User: The target is a DUF488 family protein from Alcaligenaceae.

Target sequence: MVGRVFLDRIQNAIHHPAVDHPRVLTDRLWPRGLRKEALGDIQWYKEASPSTELRKVFHAGELDVPAFQIAYTKQLLSEASCLDPLLTLLNNGDITLLTATKDASTSYLSVLKAVLLDRATHRHNVKAP

Starting minibinder: MKEERLREIREEALKMLKQYLKFVRRVAAGQRSKEDIKVFFRYMRMRMATIIRELREALEEEENQ

The two are predicted to dock like this:
Amino acid sequence: MVGRVFLDRIQNAIHHPAVDHPRVLTDRLWPRGLRKEALGDIQWYKEASPSTELRKVFHAGELDVPAFQIAYTKQLLSEASCLDPLLTLLNNGDITLLTATKDASTSYLSVLKAVLLDRATHRHNVKAP
Amino acid sequence: MKEERLREIREEALKMLKQYLKFVRRVAAGQRSKEDIKVFFRYMRMRMATIIRELREALEEEENQ
Repeated sequence: MVGRVFLDRIQNAIHHPAVDHPRVLTDRLWPRGLRKEALGDIQWYKEASPSTELRKVFHAGELDVPAFQIAYTKQLLSEASCLDPLLTLLNNGDITLLTATKDASTSYLSVLKAVLLDRATHRHNVKAP
Repeated sequence: MKEERLREIREEALKMLKQYLKFVRRVAAGQRSKEDIKVFFRYMRMRMATIIRELREALEEEENQ
């Protein structure tokens, strides 16, 4: 049964007691000031995060939020295999996706969650050959 | 716990509507391509499906009590 996807900040997660489902940091860059030992059982998987080019353009102020969401959705749809490790976890139960950004709910994680759940619930045959 | 879950679903739905309105304003301002419109609506459909699924799950939990 496909689990739920929760979103949080890595800074919150490292202070929470262990949970009974996987927690995955998805940022491409390692969070400044975070020690590897602080992760505990939190996994780091960066392959599904926004590309370097997309992050640069957005950080430079050249895209507003909807334009960023469009571009990142295009990336995820074109690079479908990058979701496979997250889909494996989600098919086994709930997961939490983590980011170091200040507001997880307005970060790229909203797009990733929507695409991930769409793939998990509509099966993989959307682009069947 | 159900009330908090429903509040979270409501907040997600409001965020989706806010993003939708922002996109519509940009289309009205001439910042539109057919591809961008198609991708955005596909994304909005995926978010709406998530919200509906989460609401259905919350209702099923009530039935099992």

The structures and the effect of each mutation are inferred from computational predictions, not measured.

What does K22Q do to the binder?

Reply: It ranks far higher than the starting design. K22, on the binder's first helix, has no steady contact with the target, whereas Q22 rests against target D64 and P66. Nearby, binder Q19 gains a contact with target V65. A shorter, neutral side chain may settle against this patch more easily than a long, charged one. This candidate becomes the template, the design on which further mutations are made.

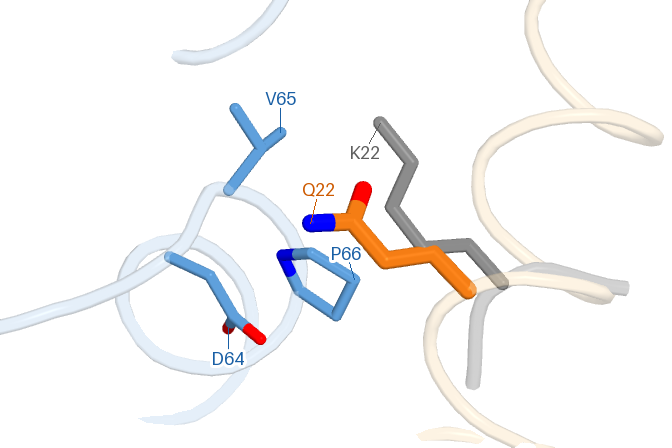
K22Q beside target D64, V65 and P66, with the old side chain in gray, the new one in orange and target residues in blue. These views use one predicted model apiece and draw its polar contacts as dashes; the description keeps to bonds found in a majority of the models.

User: What about adding Q19N, V39T, T50S and D in place of E at 54 (E54D)?

Reply: Together they outperform the template in silico. Binder N19 keeps the hydrogen bond to target Q69 and now leans on Q69 instead of V65. On the second helix, T39 meets the same target residues as valine did: I70, T73 and K74. S50 gives up threonine's contact with target K113 and only grazes L117, while D54 preserves the salt bridge to K113. Binder R5 also gains a contact with target F6.

These modest shifts do not reveal which mutation helps. All four are carried forward with K22Q as the new template.

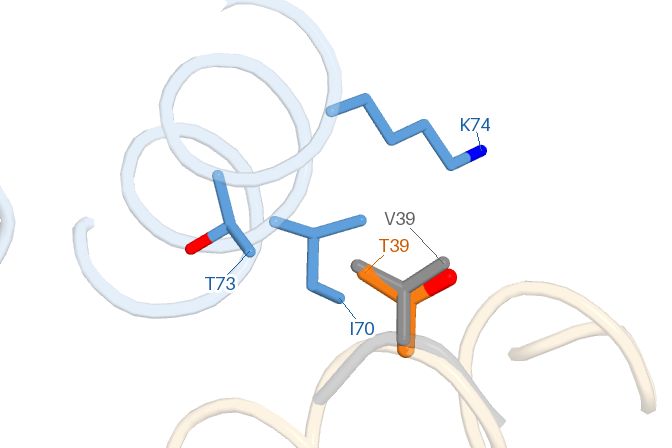
V39T beside target I70, T73 and K74.

User: How does K15R fare?

Reply: It ranks about level with the template, so K15 stays. This first-helix lysine forms a salt bridge with target D103, hydrogen bonds to S105 and lies against S105 and T106. Arginine lets go of D103 and T106 and concentrates on S105, adding a hydrogen bond to its backbone. One set of polar contacts seems to compensate for the other.

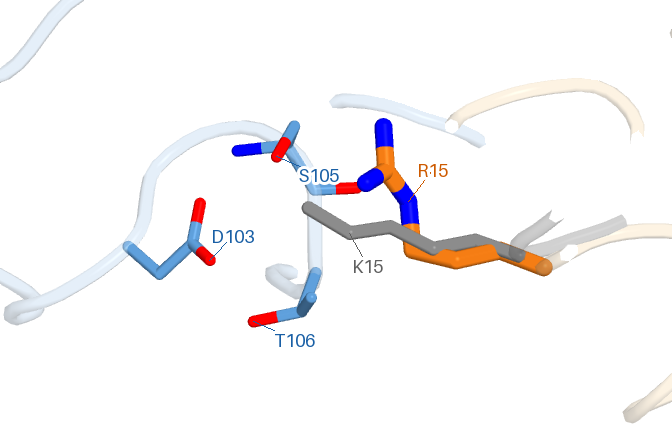
K15R with target D103, S105 and T106.

User: And a candidate with E3K, R26M, R47A and R53S?

Reply: That one ranks far lower and is dropped. Binder R26 forms a salt bridge with target D64, which uncharged methionine only brushes. R53S removes hydrogen bonds to the backbone of target V2 and G3, R47A trims already faint contacts, and position 3 has no steady contact either way. Binder N19 also loses hold of target Q69, although Q22 gains a hydrogen bond to target D64. The missing charge pair is a plausible cause, but no mutation is isolated here.

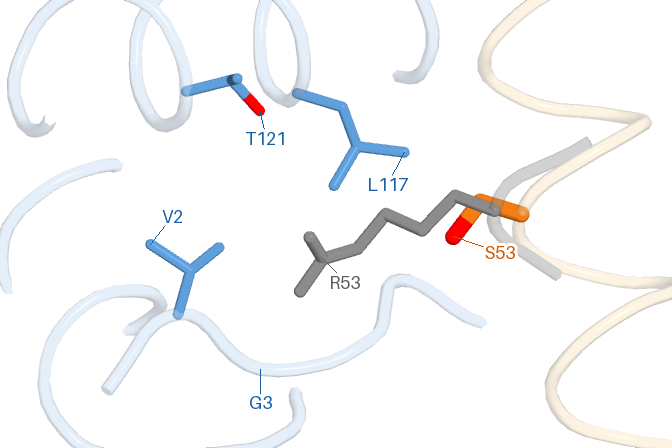
R53S near target V2, G3, L117 and T121.

User: What happens with F40Y alone?

Reply: It is predicted to be harmless, with no gain to carry forward. Binder F40, on the second helix, lies against target P66 and I70. Tyrosine keeps both contacts and adds a hydrogen bond to target Q69, while binder Y43 loses touch with target A114. The shared aromatic ring probably does the useful work on this nonpolar patch.

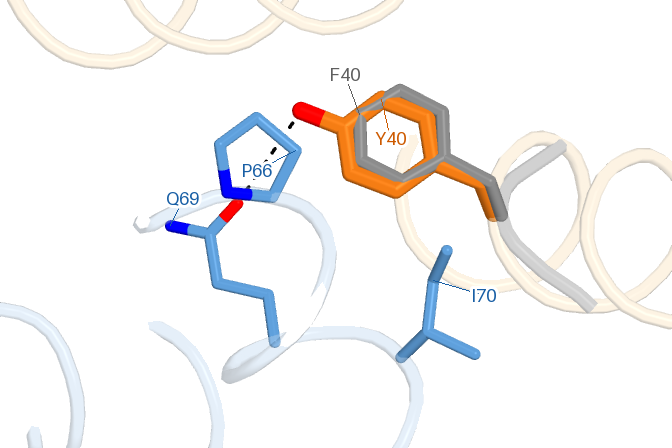
F40Y with target P66, Q69 and I70.

User: How about F23L, T39I, F40V and Y43F together?

Reply: They underperform by a wide margin in silico, and the template stands. Binder L23 still reaches target P66 and I70, but the small V40 reaches only I70. I39 merely skims the target surface around I70, T73 and K74, where threonine sat closely. F43 trades target A114 for I70.

Elsewhere, binder R32 loses its salt bridge to target D64, and R42 gains one to target D118. Removing the rings at 23 and 40 may leave the P66 and I70 patch poorly covered, though the other mutations could contribute.

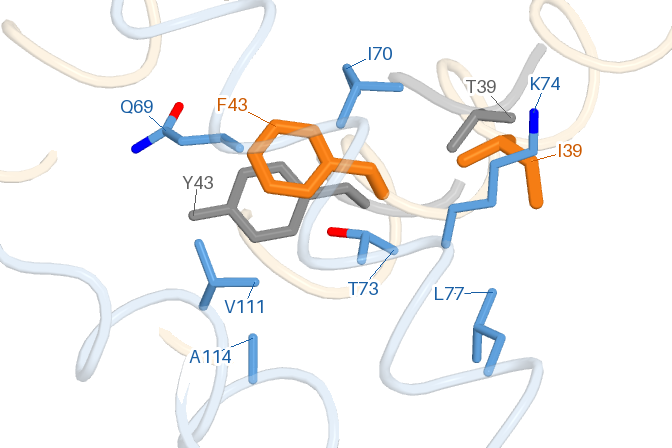
Y43F and T39I among target Q69, I70, T73, K74, L77, V111 and A114.

User: What does E61D do?

Reply: The ranking is essentially unchanged, and E61 is kept. Near the end of the binder's second helix, either acid forms a salt bridge with target R4. The flexible arginine can presumably accommodate a shorter partner of the same charge.

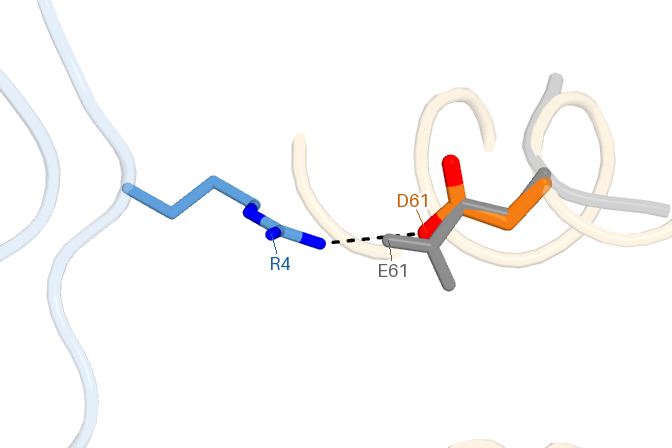
E61D beside target R4.

User: What comes of K15R, F40R, Y43F and E61R?

Reply: The combination is predicted to be harmful and is not adopted. Binder R40 hydrogen bonds to target Q69 and touches I70, but leaves P66. F43 loses target T73 and A114, and R15 loses the salt bridge to target D103. E61R replaces the attraction to target R4 with a nearby like charge, and binder N19 loses its hydrogen bond to target Q69. Since K15R alone is neutral, the thinner packing and the charge reversal are likelier causes.

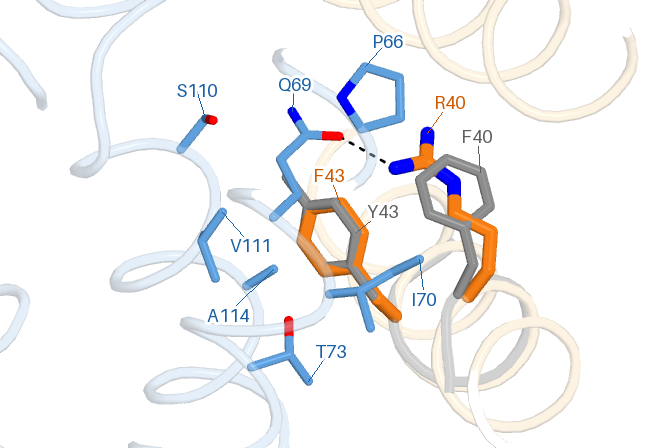
Y43F and F40R with target P66, Q69, I70, T73, V111 and A114.

User: And R5K, F40R, R42N and E57D?

Reply: This candidate ranks lower, so the template is unchanged. Binder R40 again gives up target P66 for a hydrogen bond to Q69, and binder N19 again loses its own bond to that residue. K5 loses target F6 and sits near the like-charged R4. The shorter N42 scarcely reaches target L77, while D57 stays against target R4.

New contacts, including a salt bridge from binder R45 to target D118, do not make up the difference. F40R is common to this candidate and the previous one, which makes it a suspect without proving the case.

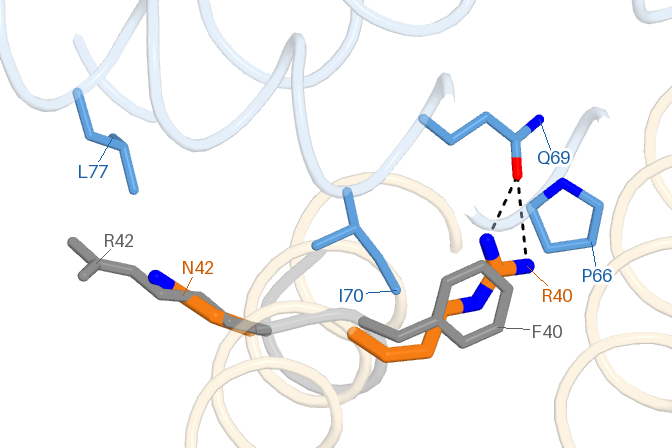
F40R and R42N with target P66, Q69, I70 and L77.

User: What does F40V do by itself?

Reply: It ranks far lower, and F40 stays. Valine retains target I70 but cannot span to P66. The neighbors shift too: binder Q22 leaves target P66, N19 moves its packing from target Q69 to P66, and Y43 gains a hydrogen bond to Q69.

With tyrosine tolerated and valine so costly, position 40 appears to need a large, flat side chain, and being hydrophobic is not enough. F40V could also account for much of the drop in the earlier combination that contains it.

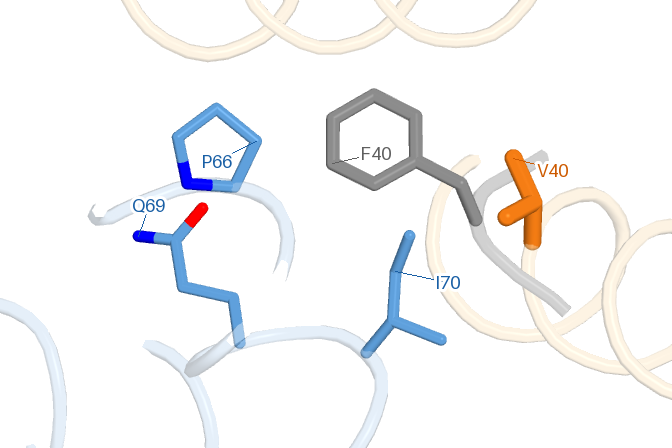
F40V beside target P66, Q69 and I70.

User: How does a candidate with E12Q, F40Y, R53S and E57N compare?

Reply: It performs about as well as the template in silico and does not replace it. Binder Y40 covers target P66 and I70 and hydrogen bonds to Q69, and N57 remains against target R4. Q12 loses target S105, and S53 loses the backbone hydrogen bonds to target V2 and G3. Those contacts look dispensable, at least in this setting, which suggests that R53S alone does not explain the earlier large drop alongside R26M.

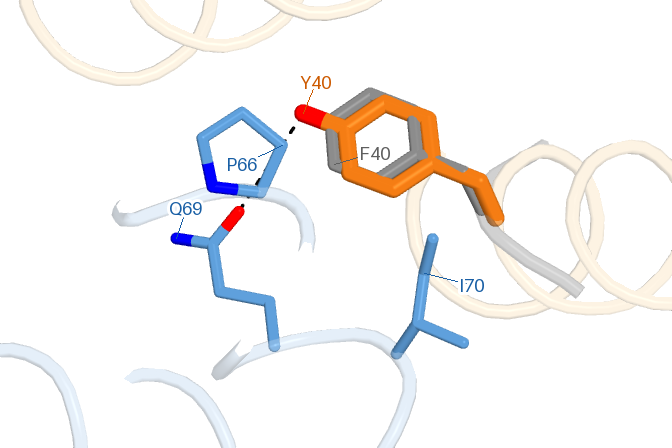
F40Y near target P66, Q69 and I70.

User: What about D54Y?

Reply: It is predicted to be harmful, so D54 remains. The aspartate forms a salt bridge with target K113. Tyrosine instead lies against target R4 and K113 and hydrogen bonds to the backbone of V5. Around it, binder E57 gains a salt bridge to target R4, R53 comes close to that same positive charge, and R5 loses target F6. Next to these basic target residues, a negative charge seems to be worth more than extra contact surface.

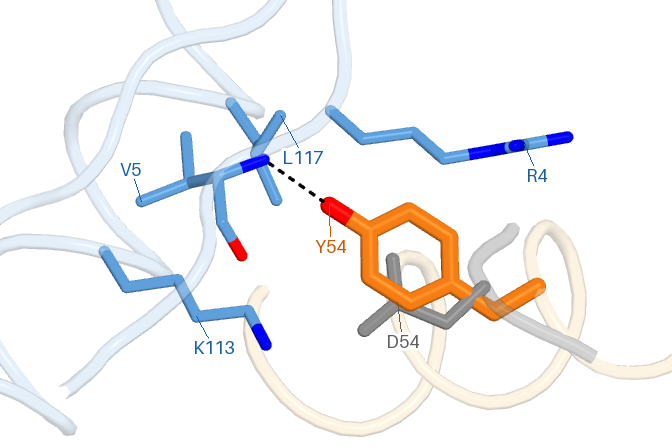
D54Y with target R4, V5, K113 and L117.

User: And E12Q on its own?

Reply: It ranks about the same and is not carried forward. Binder E12, on the first helix, rests against target S105, whereas glutamine makes only a glancing contact with target K113. This supports the idea that neither the charge at 12 nor its contact with S105 matters much.

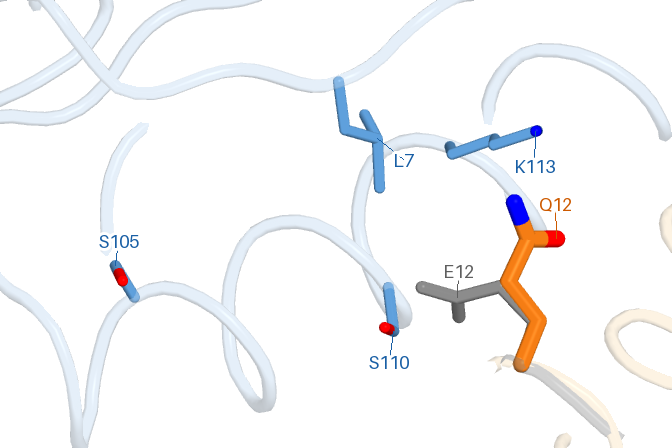
E12Q near target L7, S105, S110 and K113.

User: What is the effect of F40Y, R45G, R47N and E57N?

Reply: They are predicted to be harmless as a group, and the template stays. Binder Y40 keeps the ring on target P66 and I70, and N57 still meets target R4. Position 45 has no steady contact before or after, and 47 only brushes the target either way, which may be why both arginines can go. Binder N19 loses its contacts with target Q69 at no net cost, so that hydrogen bond does not look essential.

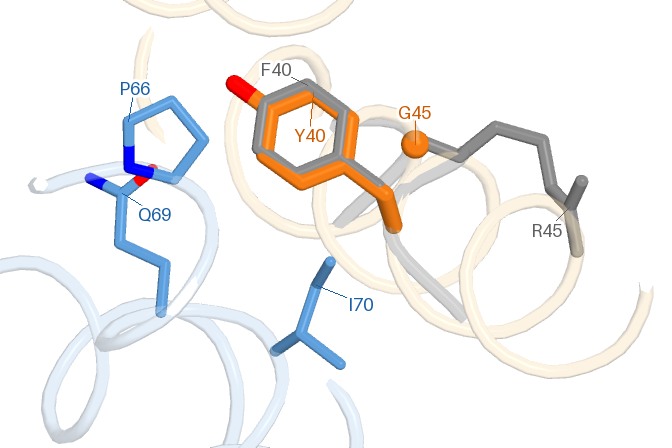
F40Y and R45G, shown with target P66, Q69 and I70.

User: How do F23M, R26A, F40H and D54S fare?

Reply: They underperform heavily in silico and are set aside. Binder M23 loses target I70 and hardly reaches P66. A26 and S54 make no steady contacts, so their salt bridges to target D64 and K113 are gone. H40 keeps target P66 and I70 and hydrogen bonds to Q69, as binder N19 loses its bond there.

Weaker packing and lost charge pairs at both ends of the interface could explain the result. Histidine's smaller, more polar ring cannot be judged separately.

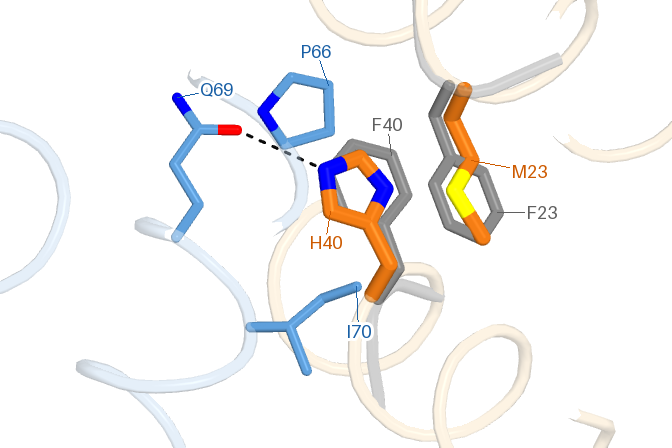
F40H and F23M beside target P66, Q69 and I70.

User: What about Q22D, R26K, E35L and Y43F?

Reply: This candidate ranks far below the template, which is retained. Binder D22 still touches target P66, but brings a negative charge to the neighborhood of target D64. K26, although positive, fails to keep arginine's salt bridge to D64. L35 sits more closely against target K74 than glutamate did, and F43 loses target T73. A poorer charge match around D64 is a reasonable inference, and the missing tyrosine hydroxyl may add to it.

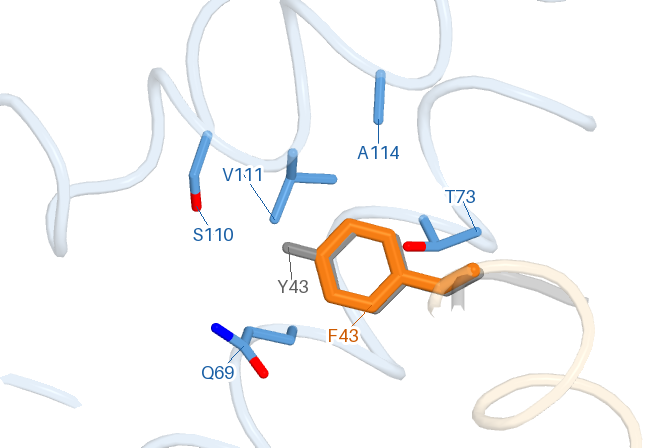
Y43F among target Q69, T73, S110, V111 and A114.

User: What happens with E12R, R26K, D36N and Y43K?

Reply: The set is predicted to be very harmful and is not kept. The binder cannot be placed reliably on the target, so only the old contacts offer clues. In the template, E12 touches target S105, R26 pairs with target D64, and D36 pairs with target K74 while resting on I70. Y43 lies across target Q69, T73, V111 and A114. Neutralizing D36 would remove its salt bridge, and lysine at 43 would put a charge on a partly nonpolar surface, but either explanation is tentative.

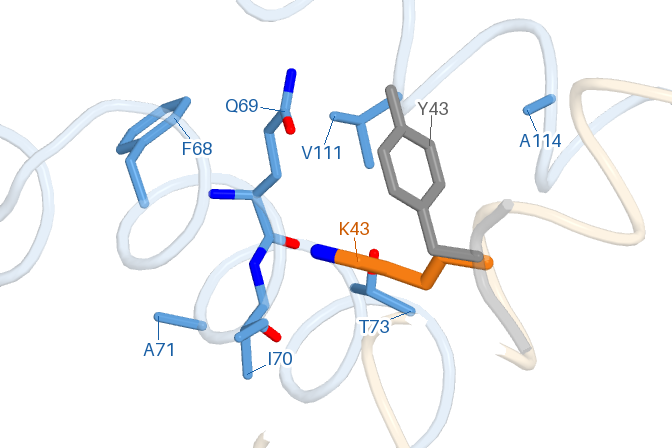
Y43K, laid onto the template's pose, with target Q69, I70, T73, V111 and A114.

User: And N19L, F23M, M46H and S50Y?

Reply: They rank far lower and are discarded, again without a dependable bound arrangement from which to read new contacts. Leucine cannot make binder N19's hydrogen bond to target Q69, and F23M removes a ring from target P66 and I70. M46H puts a polar ring where methionine fits against target A114, V115 and D118, while S50Y adds bulk where serine just reaches target L117. Any of these could contribute.

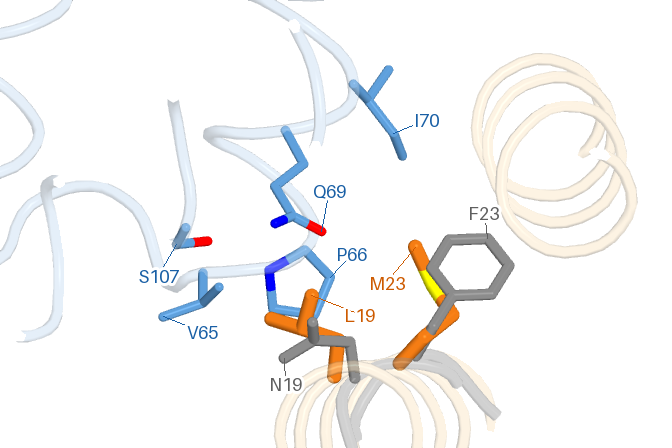
N19L and F23M near target V65, P66, Q69, I70 and S107.

User: Which design comes out best overall, and what does this target want from a binder?

Reply: The best is the template carrying Q19N, K22Q, V39T, T50S and E54D. It ranks far higher than the start, and its interface is predicted with confidence.

Final sequence: MKEERLREIREEALKMLKNYLQFVRRVAAGQRSKEDIKTFFRYMRMRMASIIRDLREALEEEENQ

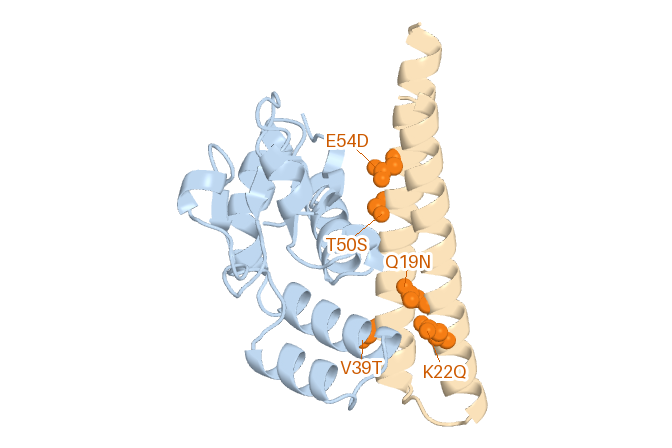
The whole final complex, with the target in pale blue, the binder in pale orange and side chains that differ from the start as orange spheres.

The predictions favor aromatic cover for target P66 and I70. The evidence is clearest at binder position 40, where phenylalanine or tyrosine serves and valine is very costly. Beside that patch, glutamine at 22 is strongly preferred to lysine. Binder F23 shares the patch, T39 lies along target I70, T73 and K74, and Y43 and M46 extend the packing toward target V111, A114 and V115. Keeping these four looks prudent, although they change only in combinations.

Around this core, the predictions favor complementary charges: an acid at binder 54 for target K113 and, on evidence from combined mutations, arginine at 26 for target D64 and acids at 36 and 61 for target K74 and R4. Binder positions 12, 15, 45, 47, 53 and 57 each tolerate at least one substitution.

The changes to avoid are shrinking the ring at 40 to a small side chain and trading the acid at 54 for a bulky aromatic. Less certainly, the predictions also disfavor positive charges at 40, 43 or 61 and an acid at 22.